Target, a DUF2325 domain-containing protein from Bacillaceae (possibly a single domain of it): MNNTKKTIAIIGGDNKRTIEKLAKREGVNVLHHDGHVKGGGNRTLYKKYVRKADVVIILQGACCHESMYAMKDLCNVYSKPIDYQEGRGITGAFSKAVTLLSA

Starting design, an 89-residue minibinder: DSSFVRRFNIRDPREAARLMRRVLEAMRRRLVDRRAARLIREVTEDGLPHYDLYVRDRGRYHYMLFDPEYGLYVKSRELAEVLEEIIRQ

Predicted structure:
């Protein structure tokens, strides 16, 4: 495989422009969803994200609990590293993601 | 314990669907509210069905999924016991 660009999934928050800017700066792909759930959850989308991602970050202050628990379960099933950023700090989320990618 | 996961080497979507439907009905027979057990089917961009089954029972959450690329995964000891019983039949 000659794919060297890693993929981070971020669940939570609504500042897609900042997320995309930081992804470009860090040289990674980003899959982002705001973490809000209506009417039945987002498990199919979250499954797609977890399958594609190398690591997953949850913005705890900007993600509903049902989404957080779904992602935790999916990451456990698919053996994907997951970490949690307190609040909604995107810079901190990217720092955690880089740490997971280096582990 | 949220770390529990058990894999069954079932890759055929028709077999997975049959087994998961039997697990669904087994769980529904023991529930006061049948809507507390749900089986979701979705065909993704790969053209193959994925299945998710989740059950809320007496304050506990039970989950299993089928992904044709990965197989059948069970995140609940109780669901795993039910599935094993079904497979033995």
């Amino acid at each position: 495989m000659n794919n060297t660009k890693k993929t981070i999934a971020i669940i939570g928050g609504d500042n897609k422009r900042t997320i995309e800017k930081l992804a470009k700066r860090e040289g990674v792909n980003v899959l982002h969803h705001d973490g809000h759930v209506k009417g039945g959850g987002n498990r199919t989308l979250y499954k797609k994200y977890v399958r594609k991602a190398d690591v997953v970050i949850i913005l705890q202050g900007a993600c509903c609990h049902e989404s957080m628990y779904a992602m935790k379960d999916l990451c456990n099933v698919y053996s994907k590293p997951i970490d949690y950023q307190e609040g909604r700090g995107i810079t901190g989320a990217f720092s955690k993601a880089v740490t997971l990618l280096s582990a | 314990d949220s770390s529990f996961v058990r894999r069954f080497n079932i890759r055929d979507p028709r077999e997975a669907a049959r087994l998961m439907r039997r697990v669904l009905e087994a769980m529904r027979r023991r529930l006061v509210d049948r809507r507390a057990a749900r089986l979701i089917r979705e065909v993704t961009e790969d053209g193959l069905p994925h299945y998710d089954l989740y059950v809320r029972d007496r304050g506990r959450y039970h989950y299993m999924l089928f992904d044709p690329e990965y197989g059948l995964y069970v995140k609940s000891r109780e669901l795993a016991e039910v599935l094993e019983e079904i497979i033995r039949q």

The site on the target is mostly helical. It comprises a basic stretch (Arg43, Thr44, Lys47, Lys48, Arg51), an acidic and partly hydrophobic one (Glu66, Tyr69, Asp73, Leu74, Asn76, Val77, Tyr78), and a loop from Gly39 to Gly41. All structures and outcomes here are computational predictions, untested by experiment. Each variant carries replacements in the binder and is compared with the reference, the best design up to that point.

Under Y63H, predicted binding to the target is worse. Histidine puts a smaller, more polar ring on the binder's fourth strand, but neither this variant nor the starting design is placed reliably on the target, so no contact explains the difference. Tyr63 stays.

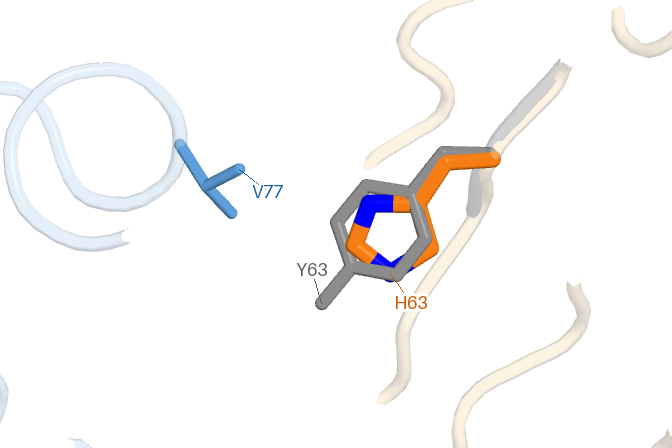
Y63H near target Val77, with the old side chain in gray, the new one in orange and target residues in blue. Dashes in these pictures mark polar contacts in a single prediction; the text follows the consensus of the predictions, so the two can differ.

Swap in E42W and the design is predicted to be a stronger binder. With Glu42 on the second strand there is no well-defined complex, whereas Trp42 lies against target Thr44, Lys47 and Lys48. Lysine has a long hydrocarbon stem beneath its charge, and a broad indole ring probably suits those stems better than a carboxylate does. This variant becomes the reference.

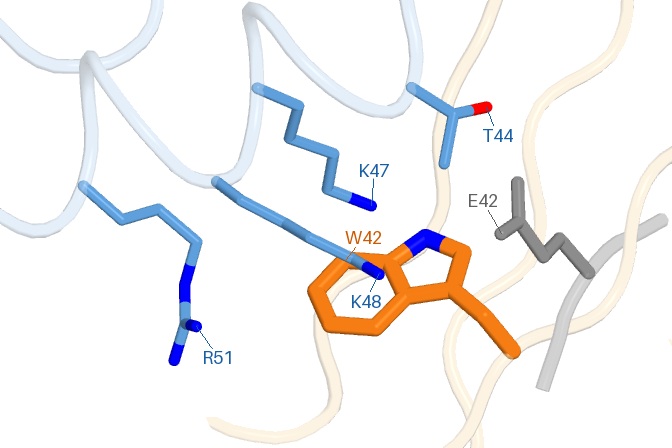
E42W with target Thr44, Lys47, Lys48 and Arg51.

Modelled binding with I40L and D52N worsens sharply, and the binder loses its defined position. In the reference, Ile40 on the second strand only grazes target Thr44, while Asp52 on the third hydrogen-bonds to that threonine and forms a salt bridge with target Lys47. Asparagine cannot supply the charge, which is a plausible cause, although the two replacements are not separated.

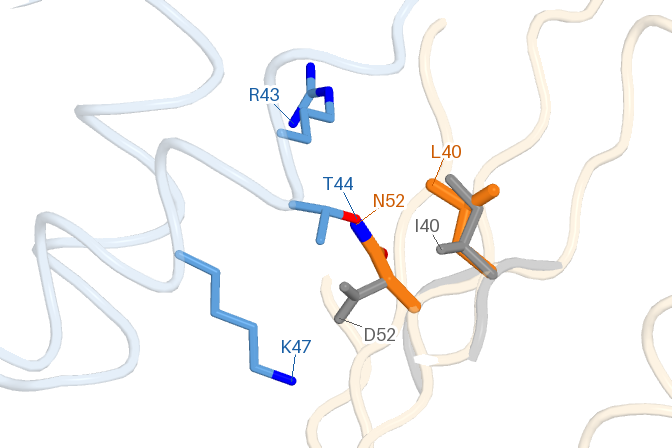
I40L and D52N with target Arg43, Thr44 and Lys47.

The affinity predicted for Y51R with F66L is severely compromised, and no reliable complex remains. The binder's Tyr51, on the third strand, brushes target Lys47, and its Phe66, on the fourth, makes a backbone hydrogen bond to the same lysine. Arginine adds positive charge near a basic surface, and leucine removes a ring that may support the sheet. Either could be responsible.

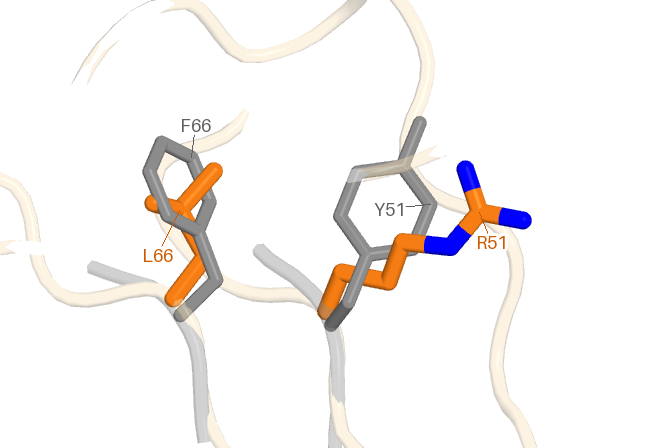
Y51R and F66L, with no target residue close enough to be drawn.

When S3Y is present, the binder's hold on the target is expected to loosen greatly. Ser3, in the N-terminal loop, makes slight contact with target Asn76, and with tyrosine the binder has no settled placement. A bulky ring may not fit where this loop meets the target helix.

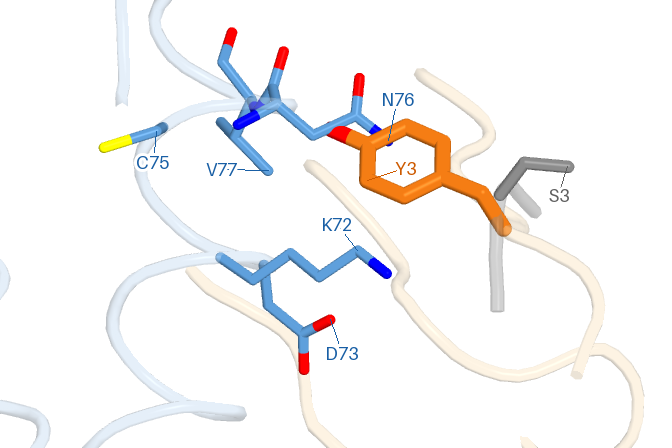
S3Y with target Lys72, Asp73, Cys75, Asn76 and Val77.

Under W42E and L65F, computed binding is much worse, with no dependable arrangement of the two chains. The first replacement removes the indole from target Thr44, Lys47 and Lys48, and the second enlarges a fourth-strand leucine that rests on Lys47. Because the starting design with Glu42 also lacks a defined complex, the reversion may suffice to explain the loss, and Phe65 cannot be judged.

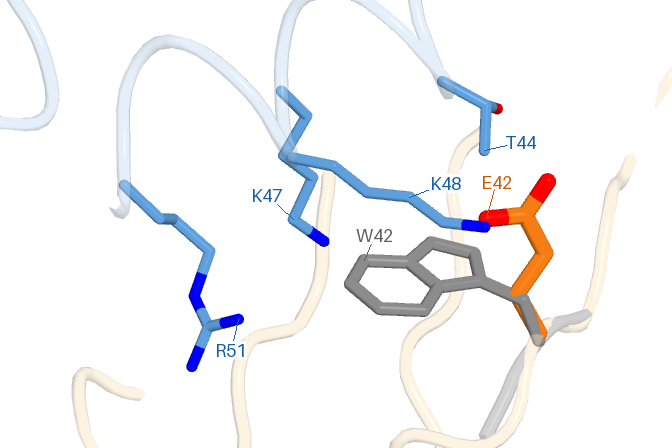
W42E with target Thr44, Lys47, Lys48 and Arg51.

Swapping in T44D and Y61W yields a stronger binder in the prediction. The binder's Thr44, on the second strand, only skims target Arg51, whereas Asp44 forms a salt bridge with it. On the fourth strand, Tyr61 is marginally in contact with target Arg43 and Glu66; Trp61 lies on target Gly40 and hydrogen-bonds to Glu66. An indole suits this spot, since it offers both a flat face for the glycine and a donor for the acid. Elsewhere, binder Trp42 gains contact with target Arg51, and binder Lys75 leaves target Val77. The credit cannot be divided, and both replacements enter the reference.

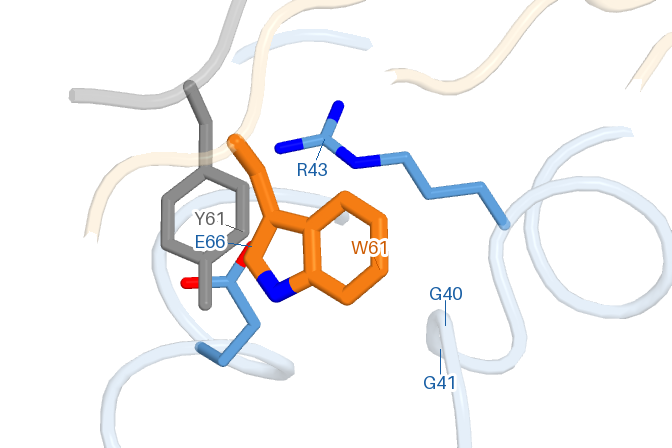
Y61W with target Gly40, Gly41, Arg43 and Glu66.

Predicted binding with I40G deteriorates markedly, and the complex becomes uncertain. The light contact between Ile40 and target Thr44 seems too small to account for this. Glycine favors strands poorly, so the isoleucine may matter mainly by bracing the sheet that carries Trp42.

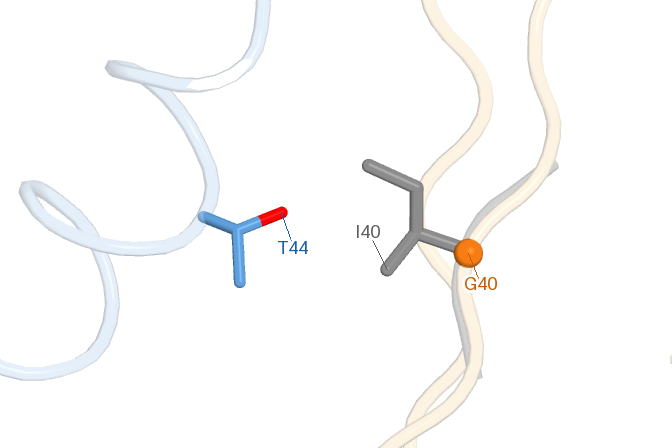
I40G with target Thr44.

For H50A, modelled affinity is heavily compromised. His50, on the third strand, hydrogen-bonds to target Lys47 and nestles against both Lys47 and Arg51. Alanine has neither the reach nor the polar ring atoms to do this, which probably explains why the binder no longer finds a clear position.

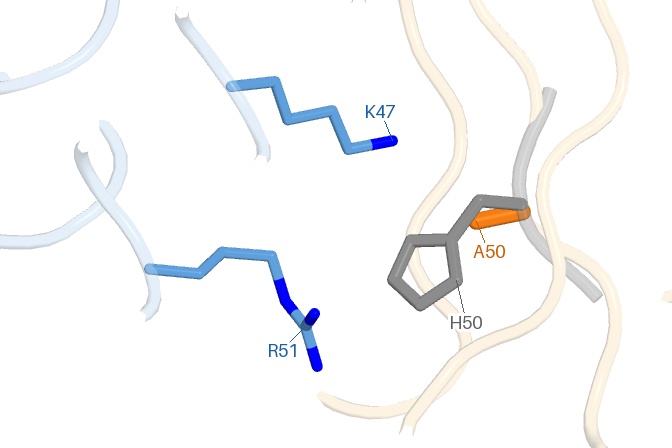
H50A with target Lys47 and Arg51.

With D52S and F66L present, the predicted hold loosens drastically and the placement is again unreliable. Serine is too short and uncharged to reproduce the pairing of Asp52 with target Thr44 and Lys47, while leucine alters the residue whose backbone binds Lys47. Both variants lacking Asp52 fare badly, as do both carrying Leu66, but neither position is tested alone.

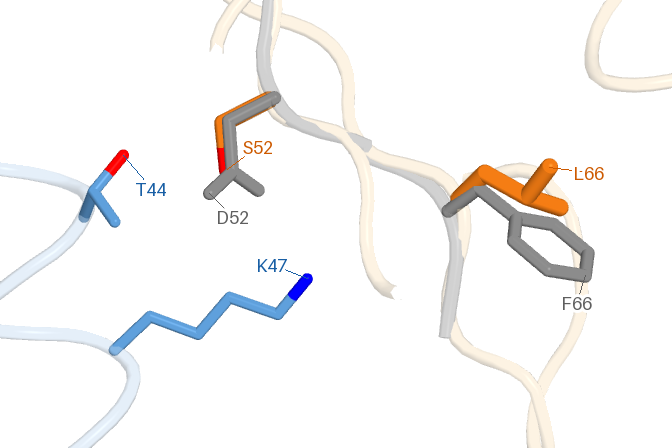
D52S and F66L with target Thr44 and Lys47.

Under H50E and Y73I, binding is predicted to be far worse, with no well-defined complex. Glutamate might seem a match for target Lys47 and Arg51, but it gives up the histidine ring that lies against them. Isoleucine removes a second ring, on the fifth strand, that contacts target Val77. The result agrees with H50A in suggesting that the ring at position 50 matters, although Y73I may contribute.

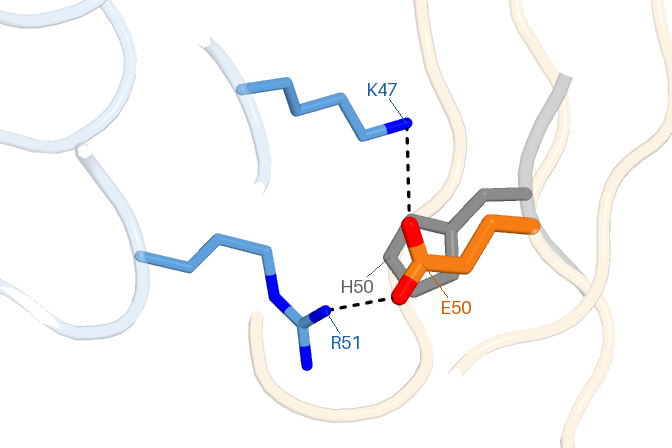
H50E with target Lys47 and Arg51.

Swap in I40V and F66I and the design is modelled as a weaker binder, though it keeps its place on the target. Val40 still grazes target Thr44, and Ile66 retains the backbone hydrogen bond to target Lys47, so these contacts do not explain the decline. Both new residues favor strands but are smaller, and may fill the binder's own structure less well.

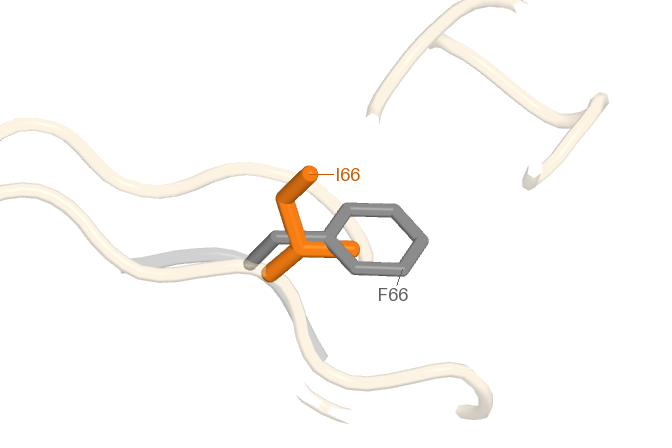
F66I, with no target residue close enough to be drawn.

Computed binding with V5I improves. Val5, in the N-terminal loop, has no consistent contact with the target, whereas Ile5 rests against target Asp73 and Asn76. One additional carbon apparently lets the side chain reach the helix surface. Ile5 is carried forward.

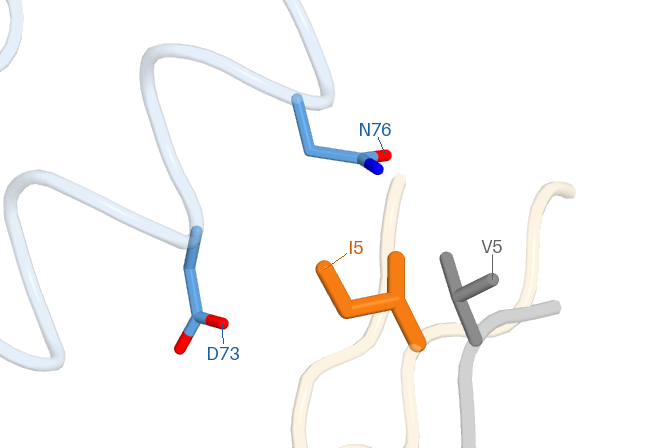
V5I with target Asp73 and Asn76.

Predicted affinity for S3G with K75L is improved. Ser3 makes no lasting contact in the current reference, while Gly3 forms a backbone hydrogen bond to target Asp73. In another binder loop, Lys75 gives up its packing and salt bridge with Asp73, and Leu75 only brushes that residue and target Val77. Binder Ile5 also gains contact with Val77, and binder Tyr54 with target Gly40. Glycine may let the loop approach more closely, consistent with the poor result for Tyr3, but its effect is not isolated. Both replacements are retained.

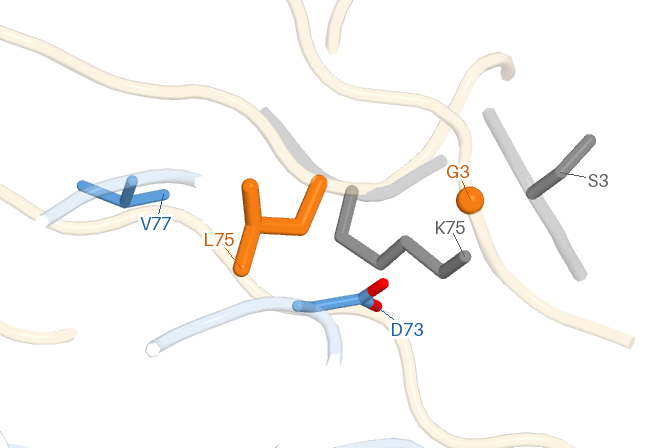
S3G and K75L with target Asp73 and Val77.

When E45A is present, the hold on the target is expected to loosen substantially, and the binder has no reliable position. Glu45 sits in a loop and has no persistent partner on the target, so direct contacts offer no explanation. Its charge may help at a distance against the basic helix, or it may stabilize the loop.

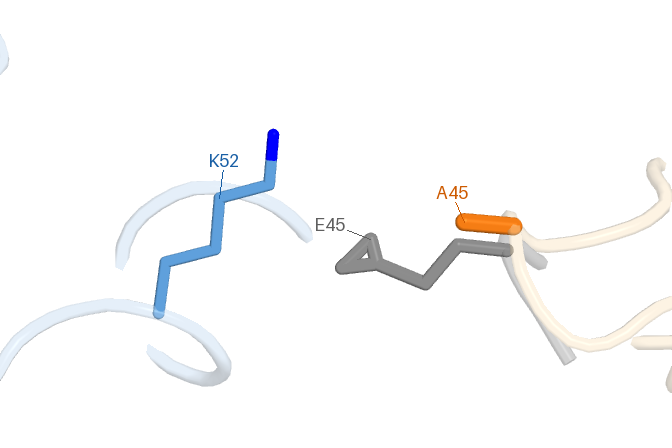
E45A with target Lys52.

Under P49I, predicted binding is essentially unaffected. Neither proline nor isoleucine at this third-strand position engages the target consistently, and the reference keeps Pro49.

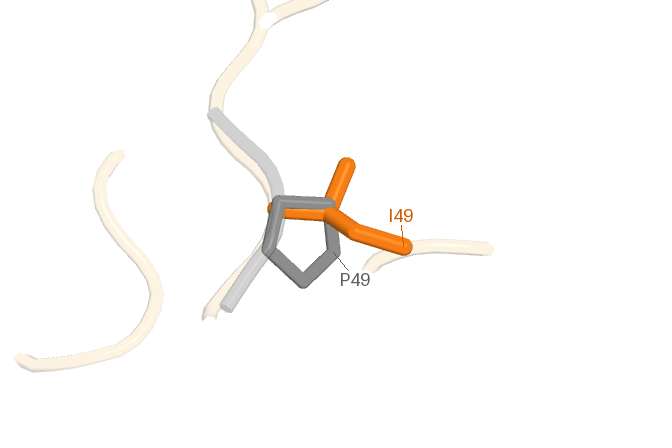
P49I, with no target residue close enough to be drawn.

The best design carries S3G, V5I, E42W, T44D, Y61W and K75L. It is predicted to bind far better than the starting design, through a confidently modelled interface.

Final design: DSGFIRRFNIRDPREAARLMRRVLEAMRRRLVDRRAARLIRWVDEDGLPHYDLYVRDRGRWHYMLFDPEYGLYVLSRELAEVLEEIIRQ

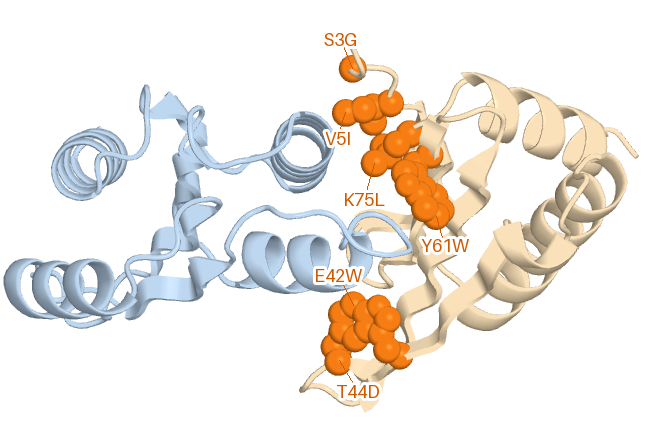
The final complex, with the target in pale blue, the binder in pale orange and side chains that differ from the start as orange spheres.

The predictions favor a sheet that meets the target's basic helix with both rings and acids. Binder Trp42, His50 and Leu65 cover target Lys47, the first two also reaching Arg51, and the backbone of binder Phe66 hydrogen-bonds to Lys47. Binder Asp52 pairs with target Lys47 and Thr44, and binder Asp44 and Asp67 with Arg51. Toward the glycine loop, binder Tyr54 and Tyr63 lie against target Arg43, Tyr54 hydrogen-bonds to target Thr44, and Tyr54 and Trp61 cover Gly40. Target Glu66 takes a hydrogen bond from binder Trp61 and a salt bridge from Arg56.

Along the other helical stretch, the predictions favor a small residue at binder position 3, whose backbone binds target Asp73, and isoleucine at position 5 against Asn76 and Val77. Binder Tyr73 also covers Val77, while Tyr70 and Asp67 engage target Tyr78. They disfavor a bulky ring at position 3, loss of the rings at 42 and 50 and, less certainly, changes to Asp52 or Phe66. Binder Ile40 and Glu45 are also best left in place, although they make little or no contact with the target.